Designing a minibinder for a bacterial dipeptidyl-peptidase SH3 domain protein

A binding site made of loops and exposed strand edges poses two chemical problems at once. Its backbone amides and carbonyls need hydrogen-bond partners to replace the water a binder pushes aside, while the leucines, valines and tyrosines between them need a nonpolar surface of matching shape. The target here, a bacterial dipeptidyl-peptidase SH3 domain-containing protein, presents such a site to a 67-residue minibinder.

The target sequence: MSRPADYSLPTETVGLTGPVRKPAPGTKPLRGDLAHIALAGQYLATQYVVPLCRKIGPNSVQLRLAMREDADIGASLPAGTPVELLDCAGEWAWIACGPEGPSGYVQLGALEPTE

The starting binder: QERYYPEVFYDEKTGELSHKLSKDKPFRLELFYNPKEDVYELYIYDGDDVRVEKIPPEKAEYFVFYQ

A model of the two together, with the target as the first chain:
């Protein structure tokens, strides 16, 4: 059974300290509409998500920058690497190695529960 | 998967943007440029209710969906 990652949820108003340049693709768990919950103090997105804990299965993966087999690769992760699942679309999963990234798309079937 | 929606606030006195995350109220945000006033208008929807904040152009860059 997959469990949500443990992140403190702000219960009070959170101030934003100033504009930031958007990070390079695949370097943080931030995309046009959705951001990792831990980024709520840094970036103003339209939604934030609490990730689910997963791990990379028996084969290493490449983090794609888009939901396509021929998309550019931002990073690679070894088998067994703990990751955080942020969103699913079809057979694609958007994952990150925590709130500082890297992030990217992998096939959903490449992920396993963390137990 | 749990999702949270920001209720955005702009304090005109300090120029500060802030937000409060909501699980129960799926706030919707839309940002439009008003060229006559040279401001961005942030529409904040809470169901059928709406409020509008006038955001100076230099603050519009705080939004990841700014264009």
């Amino acid at each position: 059974m997959s469990r949500p990652a443990d992140y403190s949820l702000p219960t009070e108003t959170v101030g934003l300290t100033g504009p930031v340049r958007k990070p390079a693709p695949g370097t943080k768990p931030l995309r046009g509409d959705l951001a990792h919950i831990a980024l709520a103090g840094q970036y103003l997105a339209t939604q934030y998500v609490v990730p689910l804990c997963r791990k990379i299965g028996p084969n290493s993966v490449q983090l794609r920058l888009a939901m396509r087999e021929d998309a550019d690769i931002g990073a690679s992760l070894p088998a067994g690497t703990p990751v955080e699942l942020l969103d699913c679309a079809g057979e694609w999963a958007w994952i990150a190695c925590g709130p500082e990234g890297p992030s990217g798309y992998v096939q959903l079937g490449a992920l396993e529960p963390t137990e | 998967q749990e999702r949270y929606y920001p209720e955005v606030f702009y304090d005109e006195k300090t120029g500060e943007l802030s937000h409060k995350l909501s699980k129960d109220k799926p706030f919707r945000l839309e940002l439009f440029y008003n060229p006559k006033e040279d401001v961005y208008e942030l529409y904040i929807y809470d169901g059928d209710d709406v409020r509008v904040e006038k955001i100076p152009p230099e603050k519009a860059e705080y939004f990841v969906f700014y264009q």

Every structure and every effect on binding below comes from computation, not from experiment. Each trial mutates the parent sequence, meaning the best design so far, and is judged against it. Residues belong to the binder unless marked as the target's.

At the start, the binder's first strand pairs with the backbone of target Y48 and V50, and its second with target V14 and L16. A loop near its C terminus lies against target L44.

Trial 1 combines H19L and V64N. H19, in the second strand, touches target L16, A40 and L44 and hydrogen-bonds to that alanine's backbone. V64, in the C-terminal loop, rests against target L30, Y43, L44 and A45. The predicted effect is neutral, so the parent sequence stays. Both positions lose packing but keep their backbone pairing, and a new hydrogen bond from N64 to the target R31 backbone may compensate.

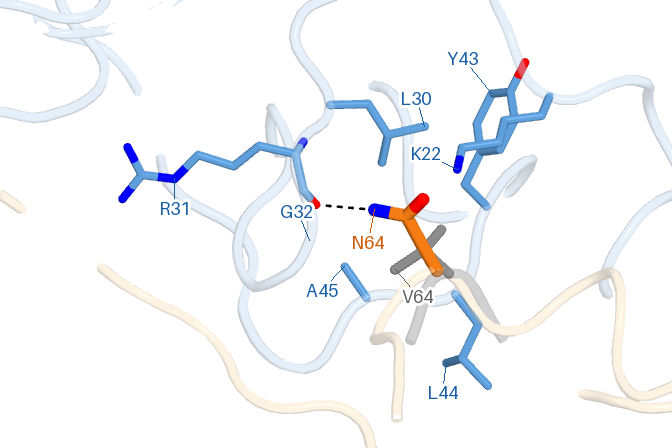
V64N near target L30, R31 and L44, with the old side chain gray, the new one orange and target residues blue. Here and below, any dashes link polar atoms that lie close in one sampled model; the text counts only contacts that most of the models share.

Trial 2 makes L17E and S18T in the second strand, where L17 pairs with the backbone of target L16 and S18 only grazes target T13 through L16. The predicted effect is strongly negative. The model cannot place the binder reliably. A charge beside the target's leucine may be costly, but the two mutations are not separated.

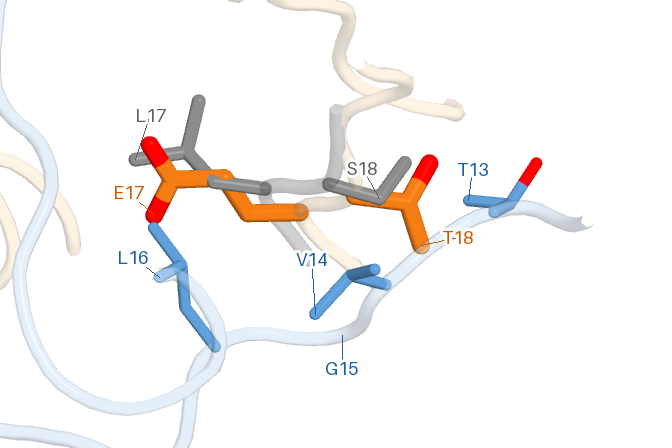
L17E and S18T beside target T13, V14, G15 and L16.

Trial 3 tests H19L alone, removing the ring that hydrogen-bonds to target A40. Predicted binding is essentially unchanged, and the mutation is not kept. L19 still pairs with target V14 and lies against target L16 and Y48, so nonpolar contact may stand in for the lost bond.

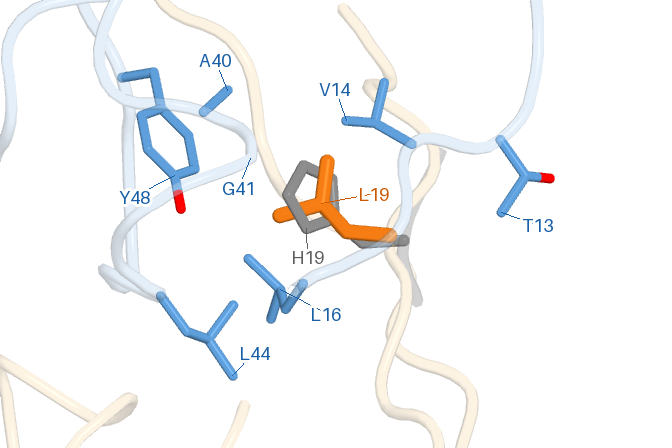
H19L among target V14, L16, A40 and Y48.

Trial 4 brings Q1I, L17K and L21M. The N-terminal Q1 touches target V49, L52 and L86, L17 pairs with target L16, and L21, further along the second strand, meets target P10 and Y48. The result is a large negative predicted effect, with no dependable binding geometry. As in trial 2, position 17 gains a charge, which makes it a suspect without settling the matter.

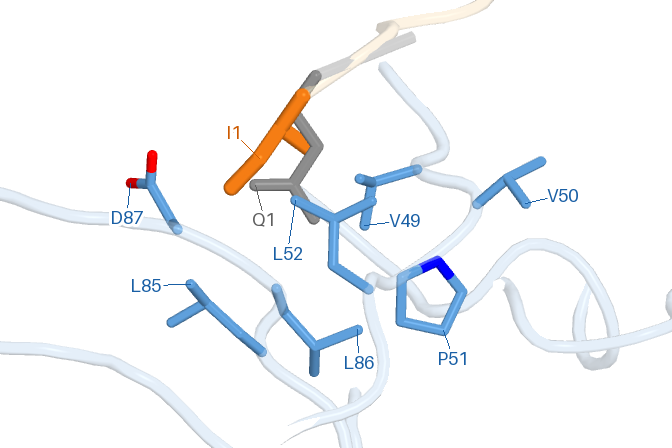
Q1I near target V49, V50, L52 and L86.

In trial 5, S18W puts a large ring where serine only brushes the target loop. The predicted effect is negligible, and serine stays. W18 leans on target T13, and H19 picks up contact with target V14, but this extra surface apparently adds little.

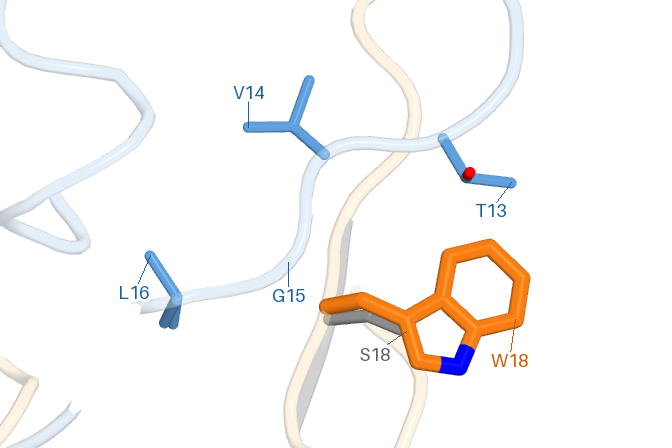
S18W alongside target T13, V14, G15 and L16.

Trial 6 joins V8I and F65L with H19L. V8, in the first strand, touches target L44, F65 in the C-terminal loop covers target T46, and H19 bonds to target A40. Here the predicted effect is negative. I8 keeps its partner, but L65 shifts to target V20 and R21, and V64 loses its packing against target L30, L44 and A45. Since H19L alone is neutral, the disturbed loop is a plausible cause.

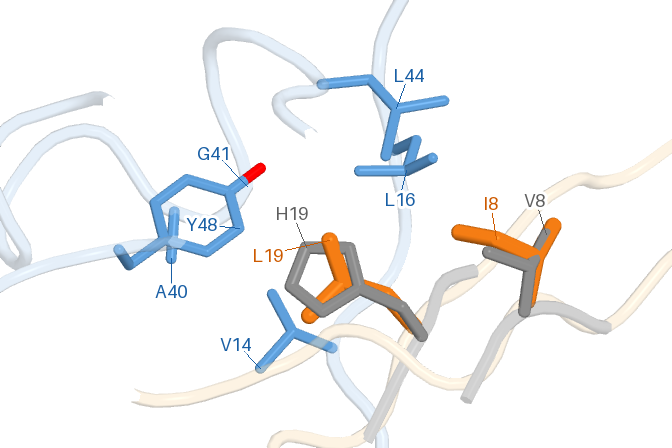
H19L and V8I with target L16, A40, L44 and Y48.

Trial 7 is Y62N, in the C-terminal loop, where tyrosine lies across target L16, G18 and P19. The predicted effect is positive, and Y62N enters the parent sequence. N62 hydrogen-bonds to the backbones of target T17 and Q42, and its own backbone pairs with target L44. Nearby, E61 now reaches target P19, and F65 takes over packing on target L44 from V64. The small amide probably suits these loops because it satisfies backbone groups that the ring did not.

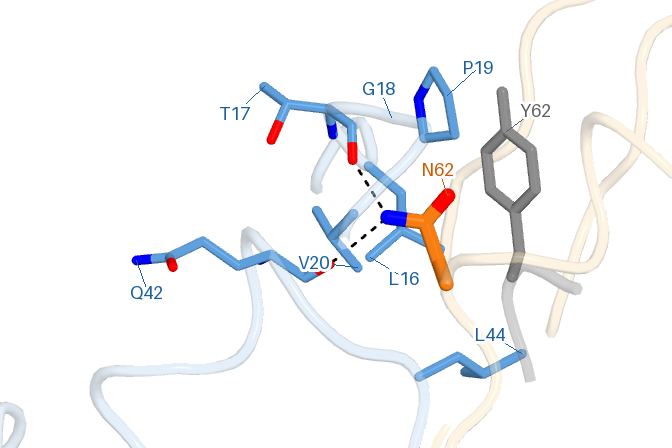
Y62N among target T17, P19, Q42 and L44.

Trial 8 pairs R3N with H19L. In the first strand, R3 forms a salt bridge with target D87, hydrogen-bonds to target Q47 and touches target L34, while H19 sits on target L16 and A40. The predicted effect comes out negative. N3 keeps the hydrogen bond but not the salt bridge, and Y4 leaves target I37. H19L was tolerated in the earlier parent sequence, so losing arginine's charge and reach is the likelier explanation.

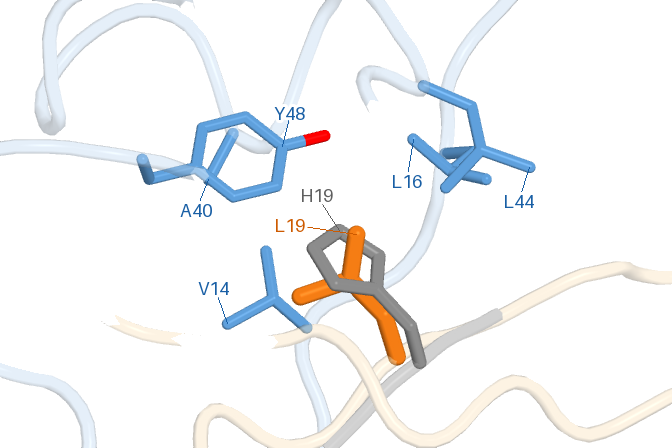
H19L facing target V14, L16, A40 and Y48.

Trial 9 makes H19K, N62Y and V64I. H19 bonds to target A40, N62 bonds to target T17, Q42 and L44, and V64 touches target L30, Y43 and A45. Together they have a negative predicted effect. K19 reproduces the histidine's contacts, but positions 62 and 64 both lose their backbone pairing with target L44. Undoing the gain of trial 7 probably accounts for part of the decline.

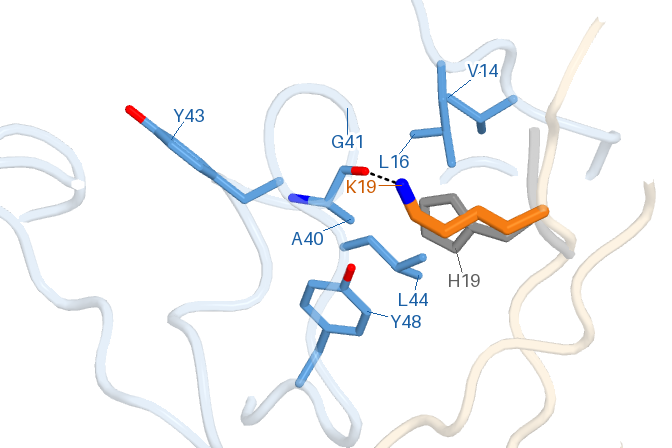
H19K next to target V14, L16 and A40.

Trial 10 introduces E2R, P26I and E61S. E2, in the first strand, pairs with target V50. Of the two loop residues, P26 has no lasting contact with the target and E61 touches target P19. The predicted effect is positive, and all three are carried forward. R2 makes the same contacts as glutamate, I26 stays out of the interface, and Q1 loses some of its hold. S61 adds a hydrogen bond to the target V20 backbone, a possible source of the gain, though not an isolated one.

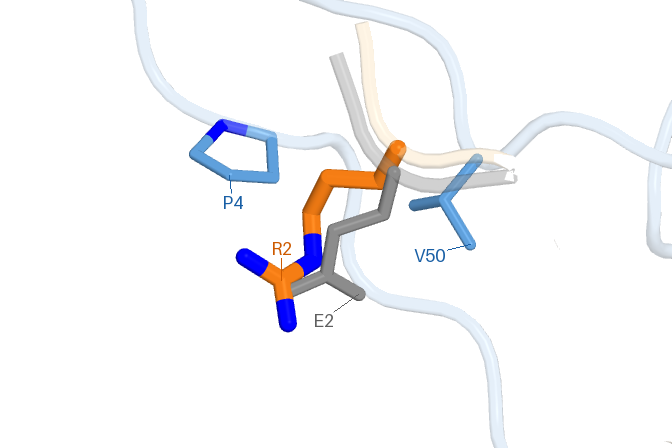
E2R beside target P4 and V50.

Trial 11 applies R2E, a reversal at the residue paired with target V50. The predicted effect is neutral, and R2 remains. The pairing survives with either charge, and Q1 regains contacts to no evident benefit. This suggests that the previous gain came from P26I, E61S or both.

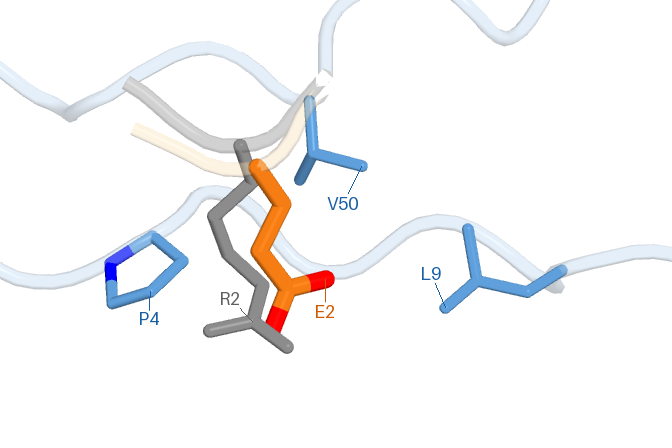
R2E with target P4, L9 and V50.

Trial 12 combines E53Q, in a strand with no persistent target contact, and V64M, where valine meets target L30, G32, Y43 and A45. A positive predicted effect brings both into the parent sequence. M64 keeps the backbone pairing and settles against target L30, Y43 and L44, while F65 gains target G32. Flexible methionine may fit here better than branched valine, although Q53, still outside the interface, could contribute indirectly.

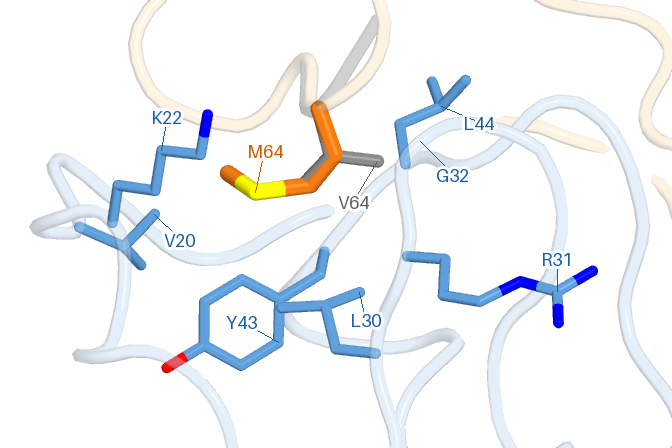
V64M among target L30, G32, Y43 and L44.

Trial 13 makes Y5F, L29I and F65W. Y5 in the first strand touches target Q47, L29 in the third touches target T46, and F65 nestles among target G32, L44, A45 and T46. The predicted effect is negative, and by a wide margin. F5 and I29 keep their partners, but W65 loses target L44 and T46, and N62 loses its bond to target Q42. The larger ring may be prying the loop out of place.

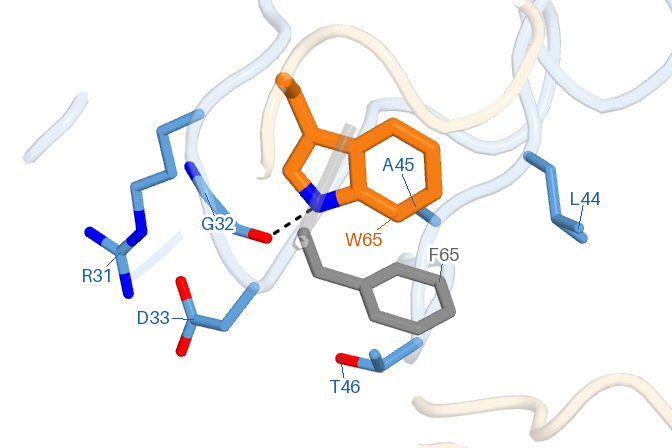
F65W near target G32, L44, A45 and T46, with the old binder laid onto the new pose.

Trial 14 tries H19Y and F63I. H19 contacts target L16 and A40, and F63, in the C-terminal loop, rests on target L44. The predicted effect is strongly negative. Yet Y19 gains packing and hydrogen-bonds to target G41 and Y48, and I63 still touches target L44, so the contacts explain little. One hint is that M64 and F65 each lose some packing.

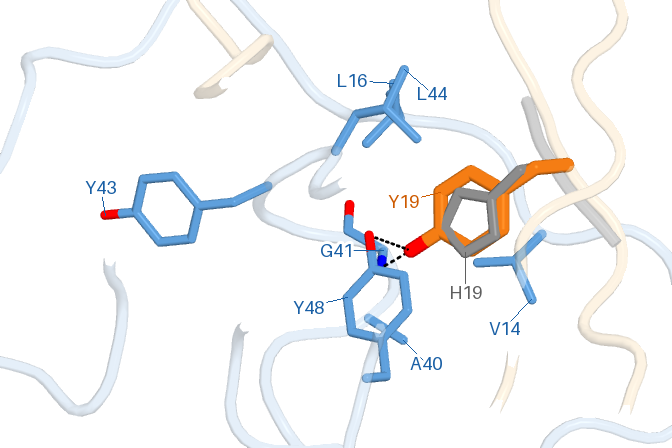
H19Y surrounded by target L16, A40, G41, L44 and Y48.

Trial 15 carries H19V, M64D and F65L. H19 lies on target L16 and A40, M64 on target L30, Y43 and L44, and F65 on target G32 and L44 through T46. A large negative predicted effect follows. V19 retains only its backbone pairing, and L65 only target L44. D64 forms a salt bridge with target K22 but abandons methionine's contacts, and N62 lets go of target T17 and Q42. The new ion pair seems a poor exchange for a well-seated loop.

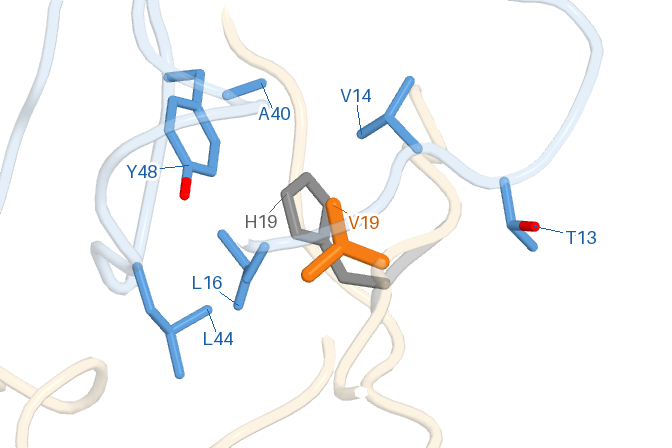
H19V near target V14, L16 and A40.

Trial 16 rewrites the second strand with L17I, S18L and H19W. L17 and H19 pair with target L16 and V14, while S18 skims the surface between them. The predicted effect is sharply negative, and no trustworthy complex emerges. The added bulk may obstruct backbone pairing, but no single mutation can be blamed.

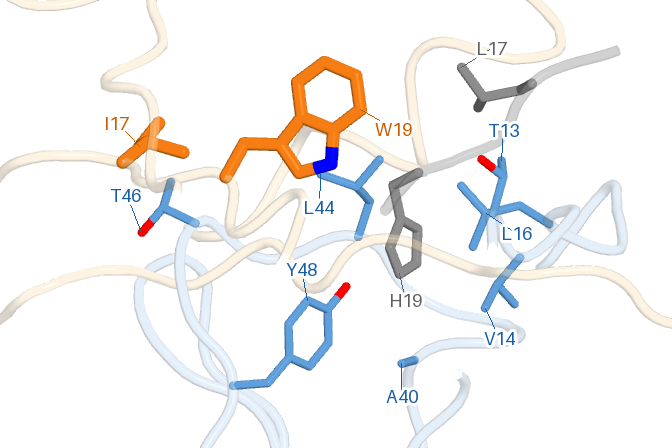
H19W and L17I near target V14, L16 and A40, with the variant laid onto the earlier design's pose.

Trial 17 makes P6M, F9S and M64H. In the first strand, P6 fits against target T46 and Y48, and F9 has no regular target partner. M64 touches target L30, Y43 and L44. The predicted effect is heavily negative, leaving the binder's position uncertain. Either disrupted packing or a less stable binder fold could be responsible.

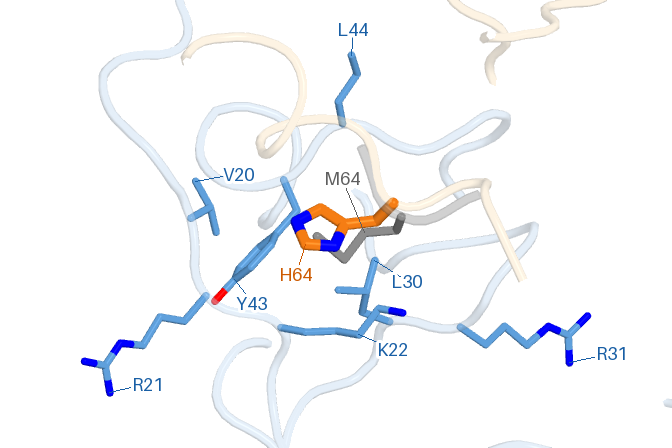
M64H with target K22, L30, Y43 and L44.

Trial 18 couples P6I with S61V. P6 contacts target T46 and Y48, and S61 touches target P19 and bonds to the target V20 backbone. The predicted effect is large and negative, and the model finds no convincing arrangement. Valine lacks serine's hydroxyl, and isoleucine may not fit where compact proline does.

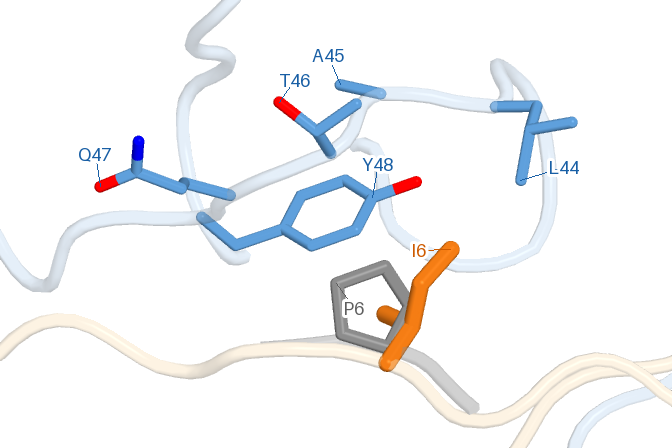
P6I beside target T46, Q47 and Y48.

The best design is therefore the one from trial 12, which carries E2R, P26I, E53Q, E61S, Y62N and V64M. Its interface is modelled with confidence, and its predicted binding is far better than that of the start.

Its sequence: QRRYYPEVFYDEKTGELSHKLSKDKIFRLELFYNPKEDVYELYIYDGDDVRVQKIPPEKASNFMFYQ

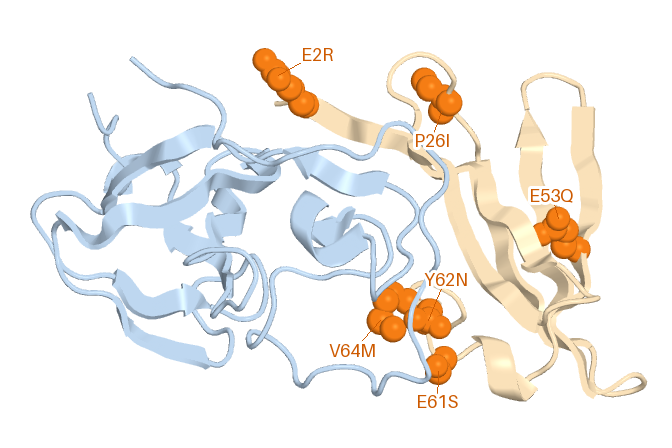
The whole final complex, with the target pale blue, the binder pale orange and side chains that differ from the start as orange spheres.

Against this target, the predictions favor a binder that pairs backbone with backbone through its first two strands and its C-terminal loop. In that loop they favor small polar side chains that can reach target backbone, most clearly N62 and possibly S61, followed by nonpolar F63, M64 and F65 around target L44. In the first strand they favor keeping R3 opposite target D87 and P6 against target T46 and Y48, and in the second, L17 on target L16, although these three were only changed alongside other residues.

Position 2 accepts either charge, position 18 accepts tryptophan, and position 19 does about equally well with histidine or leucine. The changes to avoid, judging from combined mutations, are a charge at 17, a bulky aromatic at 19, aspartate or histidine at 64, and leucine or tryptophan at 65. Extra contacts alone do not improve predicted binding, and keeping the loop seated around target L44 appears to matter more.